# Reading a nanobody interface, one side chain at a time

Let's begin with a glutamate. It sits on a helix of our target, an FMN dependent NADH:quinone oxidoreductase from Fusobacteriia, and forms a salt bridge with the nanobody we are about to vary. Every structure and every shift in binding here comes from computation, and none has been checked by experiment.

Here is the target: MKLLCIISNPKPLEKSYGRRMTEVFLDEYRRNNPSHQVDVIDLYASNYPVLNYTEIESAREGSKGRMVEEAEKFKSYDKYLVMAPMWNLSVPSILKSYIDHIIVSGVTFRYTKYGIPKGLLSNKKAFYIGTRGGAYPFPASVFAFDLKYIKFVLKFIGVRNFKSFLLENIDKNPEKTEDSFSKKLEKLRLHARNF

And here is the starting nanobody: EVQLVESGGGLVQAGGSLRLFCAASGFKFRFSRLSWLRQAPGKRREWVALITTTDYTNYADSVKDRFTISRDNAKNTVSLQMNSLKPEDTAIYFCARSLSLPYELNEEDVDYWGQGTQVTVSS

Co-folded model of the target and the binder:
């Protein structure tokens, strides 16, 4: 079993609830699955590139390039952990750049003879760790495109087993968030044990 | 200013034990991953042990079951208990702070190094 973790937060560990939750999740996962391979892509630390015209044309022409390589790498994993803060109602742009590289016709999805797209990934699991400065209870949840977007693009390529953990009100209620964090981490550990 | 100061090195006979200590200052210790790496003569630095902020530990295969890393957040110290020492364990041992990734380290993953402490294991 191979797990891929995607981190899209530039803050250091001590200043990021998202990174702290990710470490808790991964440490608990490794305790329960010591033989599983866990790989991490830290998008900011690696300066993950924005997709350029040359790479788009290579993929369109069926040539092996960075898009095909990244999409094949992504496809080779069994499980995915994605961590992102909400920025401007969505995910950070660098995570979108990563998504742009891995949704590739002929690798992660294809078109049927009727022009309908079909995901090519099967038997995959995904978990999303999200952080938000405020909160988005119904009906404001209509405007929250962080979790919703990631869930949809993963479903589009065939990853249908998707679960999430959101930490809200980090900026709105910082003292209350910190006080309750230990209890929330216990719930996250249960998710990691079952993942 | 970040500081990592190793102590406890020395000369020990094969089969013996030694405990290294690393005193840390200048950063939020409890939110940091701590590691030990070592450099034998003529070799590259290699990682030895890692302890995360949740006390998850990982070890190089060559020291697994003989070495134990631990941390004391109250004293801002990380230690390495080394048992069943072999001449091959002879090296300069470095305390290190690493970025949040990966679970197995290279030199490039370290953002702050200590000065190192010499461990010599005689046959």
């Amino acid at each position: 079993m191979k797990l891929l973790c995607i981190i899209s937060n530039p803050k250091p560990l001590e200043k990021s609830y998202g990174r702290r939750m990710t470490e808790v999740f991964l440490d608990e996962y490794r305790r329960n699955n010591p033989s599983h391979q866990v790989d991490v892509i830290d998008l900011y630390a690696s300066n993950y590139p924005v997709l350029n015209y040359t790479e788009i044309e290579s993929a369109r022409e069926g040539s092996k390039g960075r898009m095909v390589e990244e999409a094949e790498k992504f496809k080779s994993y069994d499980k995915y952990l994605v961590m992102a803060p909400m920025w401007n109602l969505s995910v950070p742009s660098i995570l979108k750049s990563y998504i742009d590289h891995i949704i590739v016709s002929g690798v992660t999805f294809r078109y049927t003879k009727y022009g309908i797209p079909k995901g090519l990934l099967s038997n995959k699991k995904a978990f999303y760790i999200g952080t938000r400065g405020g909160a988005y209870p119904f009906p404001a949840s209509v405007f929250a495109f962080d979790l919703k977007y990631i869930k949809f693009v993963l479903k589009f390529i065939g990853v249908r087993n998707f679960k999430s953990f959101l930490l809200e009100n980090i900026d709105k209620n910082p003292e209350k968030t910190e006080d309750s964090f230990s209890k929330k981490l216990e719930k996250l550990r249960l998710h990691a044990r079952n993942f | 200013e970040v500081q990592l100061v190793e102590s406890g090195g020395g000369l020990v006979q094969a089969g013996g034990s030694l405990r290294l200590f690393c005193a840390a200052s200048g950063f939020k210790f409890r939110f940091s991953r701590l590691s030990w790496l070592r450099q034998a003569p003529g070799k590259r630095r290699e990682w030895v042990a890692l302890i995360t902020t949740t006390d998850y530990t990982n070890y190089a295969d060559s020291v697994k079951d003989r070495f134990t890393i631990s941390r004391d957040n109250a004293k801002n110290t990380v230690s390495l208990q080394m048992n069943s020492l072999k001449p091959e364990d002879t090296a300069i041992y470095f305390c290190a702070r690493s970025l949040s990734l990966p679970y197995e380290l290279n030199e490039e993953d370290v953002d702050y190094w200590g000065q190192g402490t010499q461990v010599t294991v005689s046959s």

Numbering runs sequentially along each chain, with no antibody scheme. Our glutamate is target E23, and D27, R30 and R31 follow along the helix. We compare each variant with the best design so far, which we call the template.

## T52->H

We start in CDR2 with T52->H, which is predicted to bind worse. Binder T52 rests against target E23 and D27 and hydrogen-bonds to D27, whereas the histidine variant cannot be placed reliably. The ring may be too bulky here, and the template keeps its threonine.

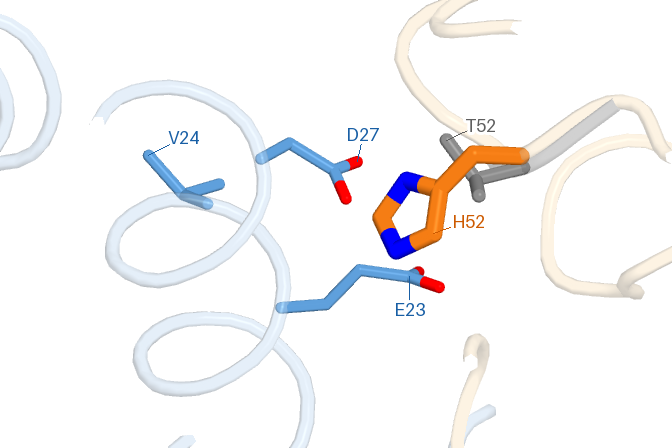
T52->H is overlaid on the earlier pose near target E23, V24 and D27, with the old side chain gray, the new one orange and target residues blue. Each close-up shows one of several predicted models, with close polar atoms joined by dashes; some don't hold up in repeat predictions, and the text doesn't count them.

## Y56->Q

Y56->Q, also in CDR2, gives a predicted loss. The tyrosine lies against target D27, R30 and R31, and with glutamine the binding geometry is uncertain. An aromatic ring probably offers those long arginines a broader surface than a flexible amide can. Y56 stays.

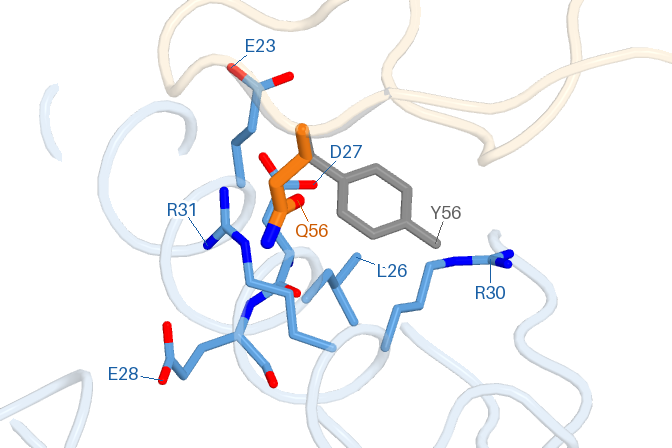
Y56->Q is overlaid on the earlier pose near target D27, R30 and R31.

## F31->L

In CDR1, F31->L is predicted to bind better. Both side chains touch target E14 and R20, so the contacts do not explain the difference. Perhaps the smaller leucine fits more comfortably. L31 joins the template.

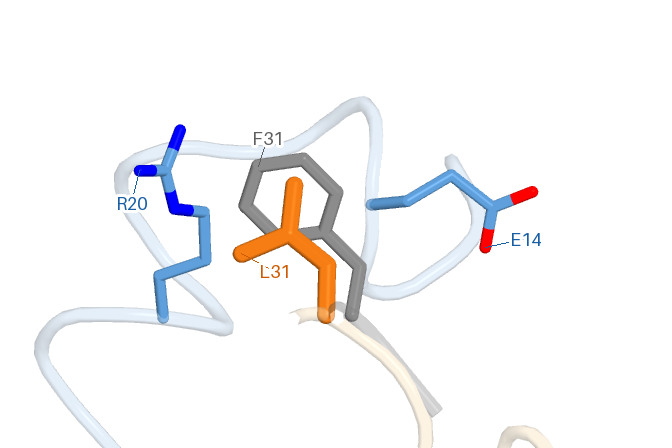
F31->L is shown with target E14 and R20.

## T53->S

Back in CDR2, T53->S leaves predicted binding about the same. Serine keeps both the side-chain and backbone hydrogen bonds to target E23 but loses the packing against it, while binder Y56 gains a hydrogen bond to target R30. Threonine's methyl group therefore looks dispensable, though the template retains T53.

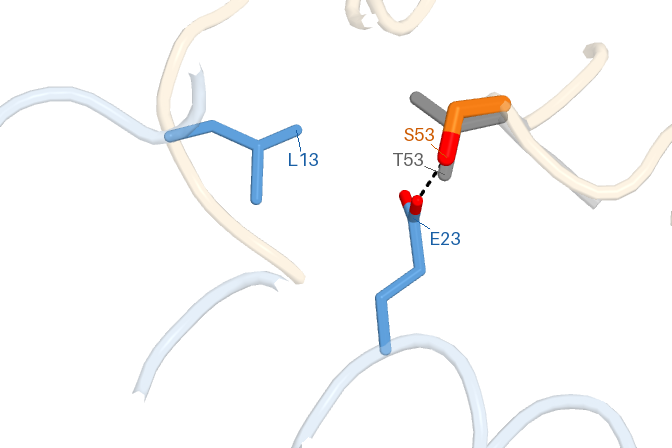
T53->S is shown with target L13 and E23.

## R33->H

With R33->H in CDR1, the modelled interaction gets much weaker. Arginine leans on target L13 and E23 and supplies the salt bridge we began with. The histidine variant has no dependable placement, plausibly because a shorter, mostly neutral side chain cannot replace that charge pair.

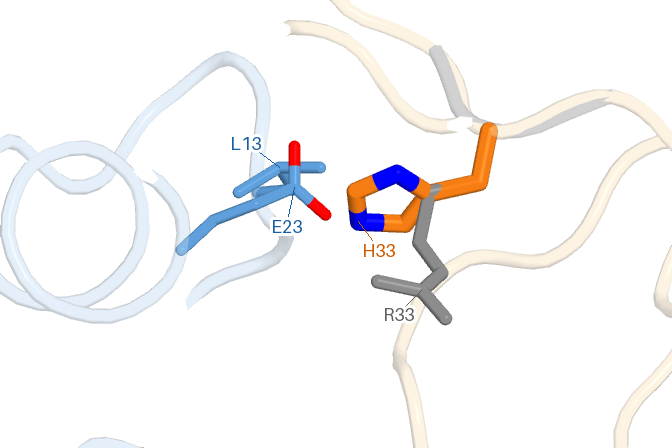
R33->H is overlaid on the earlier pose beside target L13 and E23.

## T54->M

T54->M in CDR2 is strongly disfavored by the calculation. Threonine touches target V24 and D27, hydrogen-bonds to D27 and R31, and has a backbone hydrogen bond to R31 as well. Methionine leaves the complex poorly defined, probably because it adds length and lacks a hydroxyl for these charged partners.

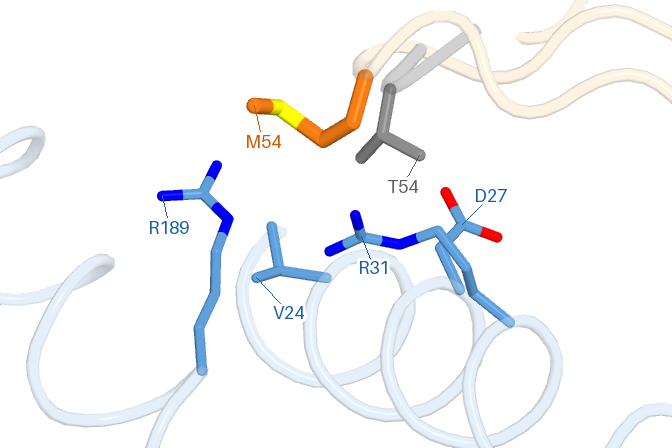
T54->M is shown with target V24, D27, R31 and R189.

## T54->N

At the same position, T54->N makes essentially no predicted difference. Asparagine keeps the hydrogen bond to target D27 and the backbone bond to R31 and adds one to E23, but gives up the packing and the other bond to R31. Elsewhere, binder Y56 gains a hydrogen bond to target R30, and binder L31 loses touch with target R20. These trades seem to cancel, and T54 stays.

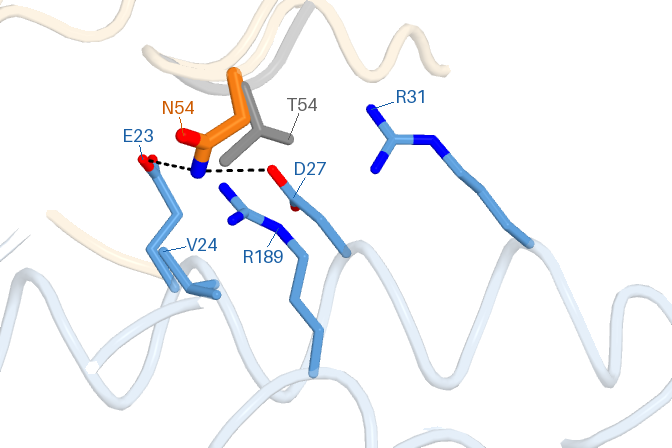
T54->N is shown with target E23, V24, D27 and R31.

## T52->H alongside L31

T52->H returns, now on the template carrying L31, and brings a large predicted loss. Once more, threonine's packing on target E23 and D27 and its bond to D27 give way to an uncertain arrangement. The direction is the same in both backgrounds.

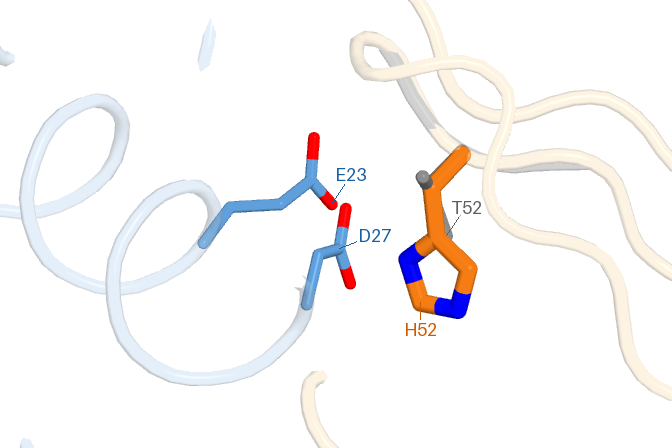
T52->H is overlaid on the earlier pose beside target E23 and D27.

## R33->N

The R33->N variant is predicted to bind far worse. No convincing complex replaces the one in which arginine meets target L13 and E23. Asparagine can donate hydrogen bonds, so polarity without reach or charge appears insufficient.

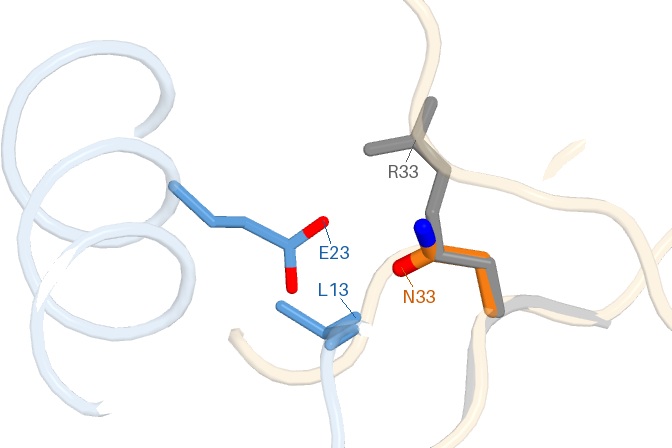
R33->N is overlaid on the earlier pose beside target L13 and E23.

## T52->Q

T52->Q makes the modelled interaction much weaker. In principle, glutamine could replace threonine's hydrogen bond to target D27, yet the variant finds no clear position. Together with histidine, this suggests that space beside target E23 and D27 is tight.

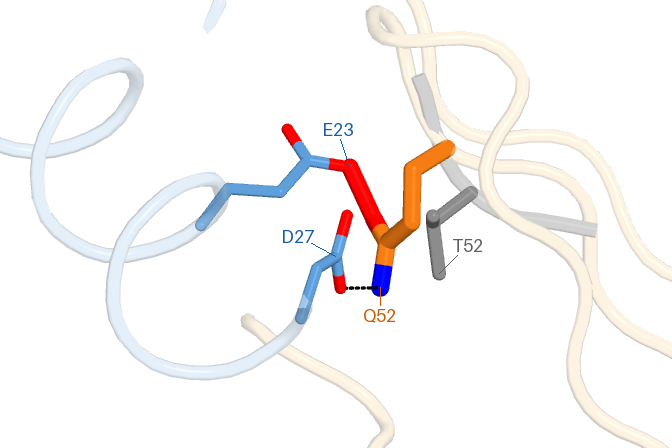
T52->Q is shown with target E23 and D27.

## R33->Y

For R33->Y, the calculation gives a large loss. Tyrosine is big, but it has no positive charge to continue the salt bridge with target E23, and its own contacts cannot be assigned. All three replacements point toward a need for arginine's charge and reach, and R33 remains.

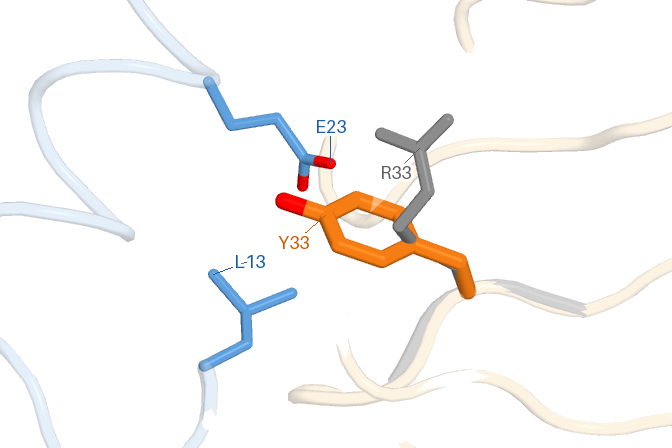
R33->Y is overlaid on the earlier pose beside target L13 and E23.

## L31->P

L31->P is heavily disfavored by the calculation. Leucine sits against target E14 and R20, while the proline variant has no trustworthy fit. Unlike leucine and phenylalanine, proline restricts the backbone and removes its amide hydrogen, which may distort CDR1. We keep L31.

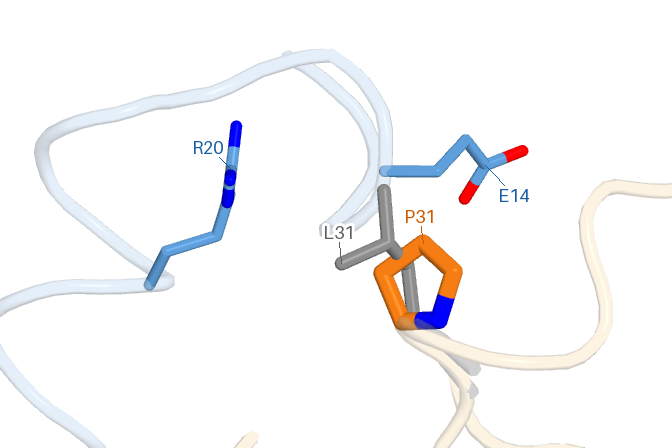
L31->P is shown with target E14 and R20.

## T53->N

With T53->N, predicted binding falls sharply. Threonine packs against target E23 and hydrogen-bonds to it, but asparagine leaves the interface unresolved. Since serine is tolerated, this position seems to suit a small hydroxyl better than a larger amide.

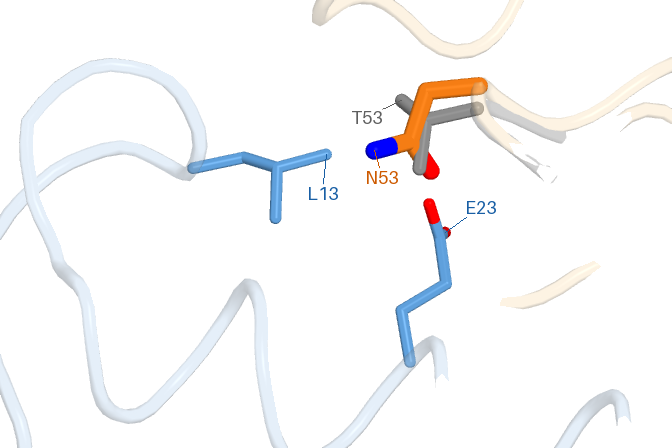
T53->N is overlaid on the earlier pose beside target L13 and E23.

## P102->A

In CDR3, P102->A gives a large predicted gain. Proline has no consistent target contact, and alanine only grazes target V40, so let's look elsewhere in the binder. L101 now meets target R19, Y103 meets target V38, and Y56 hydrogen-bonds to target R30. Meanwhile, binder L31 loses target R20 and binder L101 loses target E23. Removing proline may let the loop seat its neighbors better. A102 enters the template.

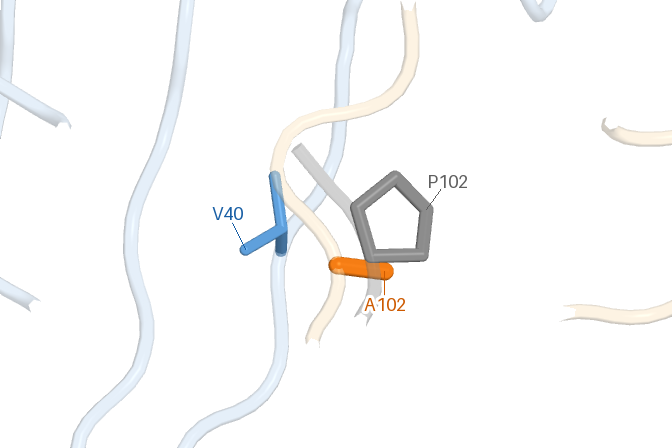
P102->A is shown with target V40.

## L99->D

L99->D, also in CDR3, is favored by the calculation. Aspartate rests on target P12 just as leucine does, and binder L101 regains its contact with target E23. No new salt bridge appears, so the benefit may come indirectly from a small shift of the loop. This mutation is carried forward.

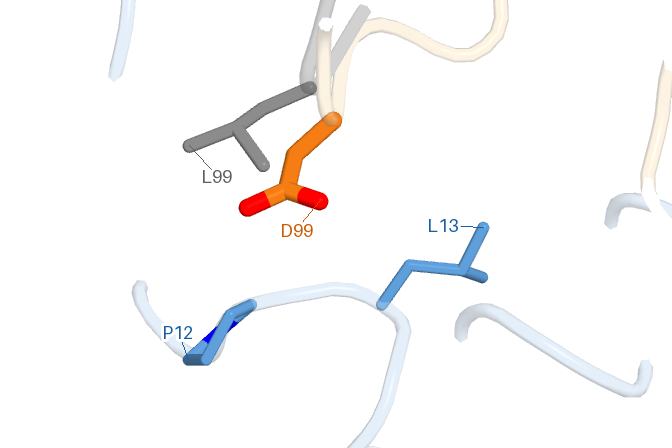
L99->D is shown with target P12 and L13.

## F31->L, P102->A and L99->D together

The best design carries these three mutations. It is predicted to bind far better than the start, and its interface is modelled with confidence.

Its sequence is: EVQLVESGGGLVQAGGSLRLFCAASGFKFRLSRLSWLRQAPGKRREWVALITTTDYTNYADSVKDRFTISRDNAKNTVSLQMNSLKPEDTAIYFCARSDSLAYELNEEDVDYWGQGTQVTVSS

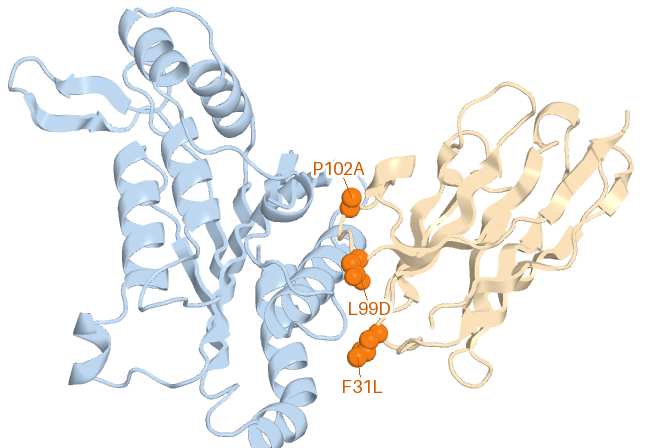
The whole final complex has the target in pale blue and the binder in pale orange, with F31->L, L99->D and P102->A as orange spheres.

So what does this target want? At the charged helix, the predictions favor arginine at binder position 33 to pair with target E23, and compact hydrogen-bonding side chains facing target E23, D27 and R31. That means threonine at binder positions 52, 53 and 54, with serine tolerated at 53 and asparagine at 54.

Around this center, they favor tyrosine at binder position 56, leucine at 31, aspartate at 99 and alanine at 102. Binder L101 and Y103 provide broad modelled contact, although no variant tests them directly.

The changes to avoid, by these predictions, are removing the binder's arginine at 33 or its ring at 56, enlarging 52 or 53, and placing methionine at 54 or proline at 31.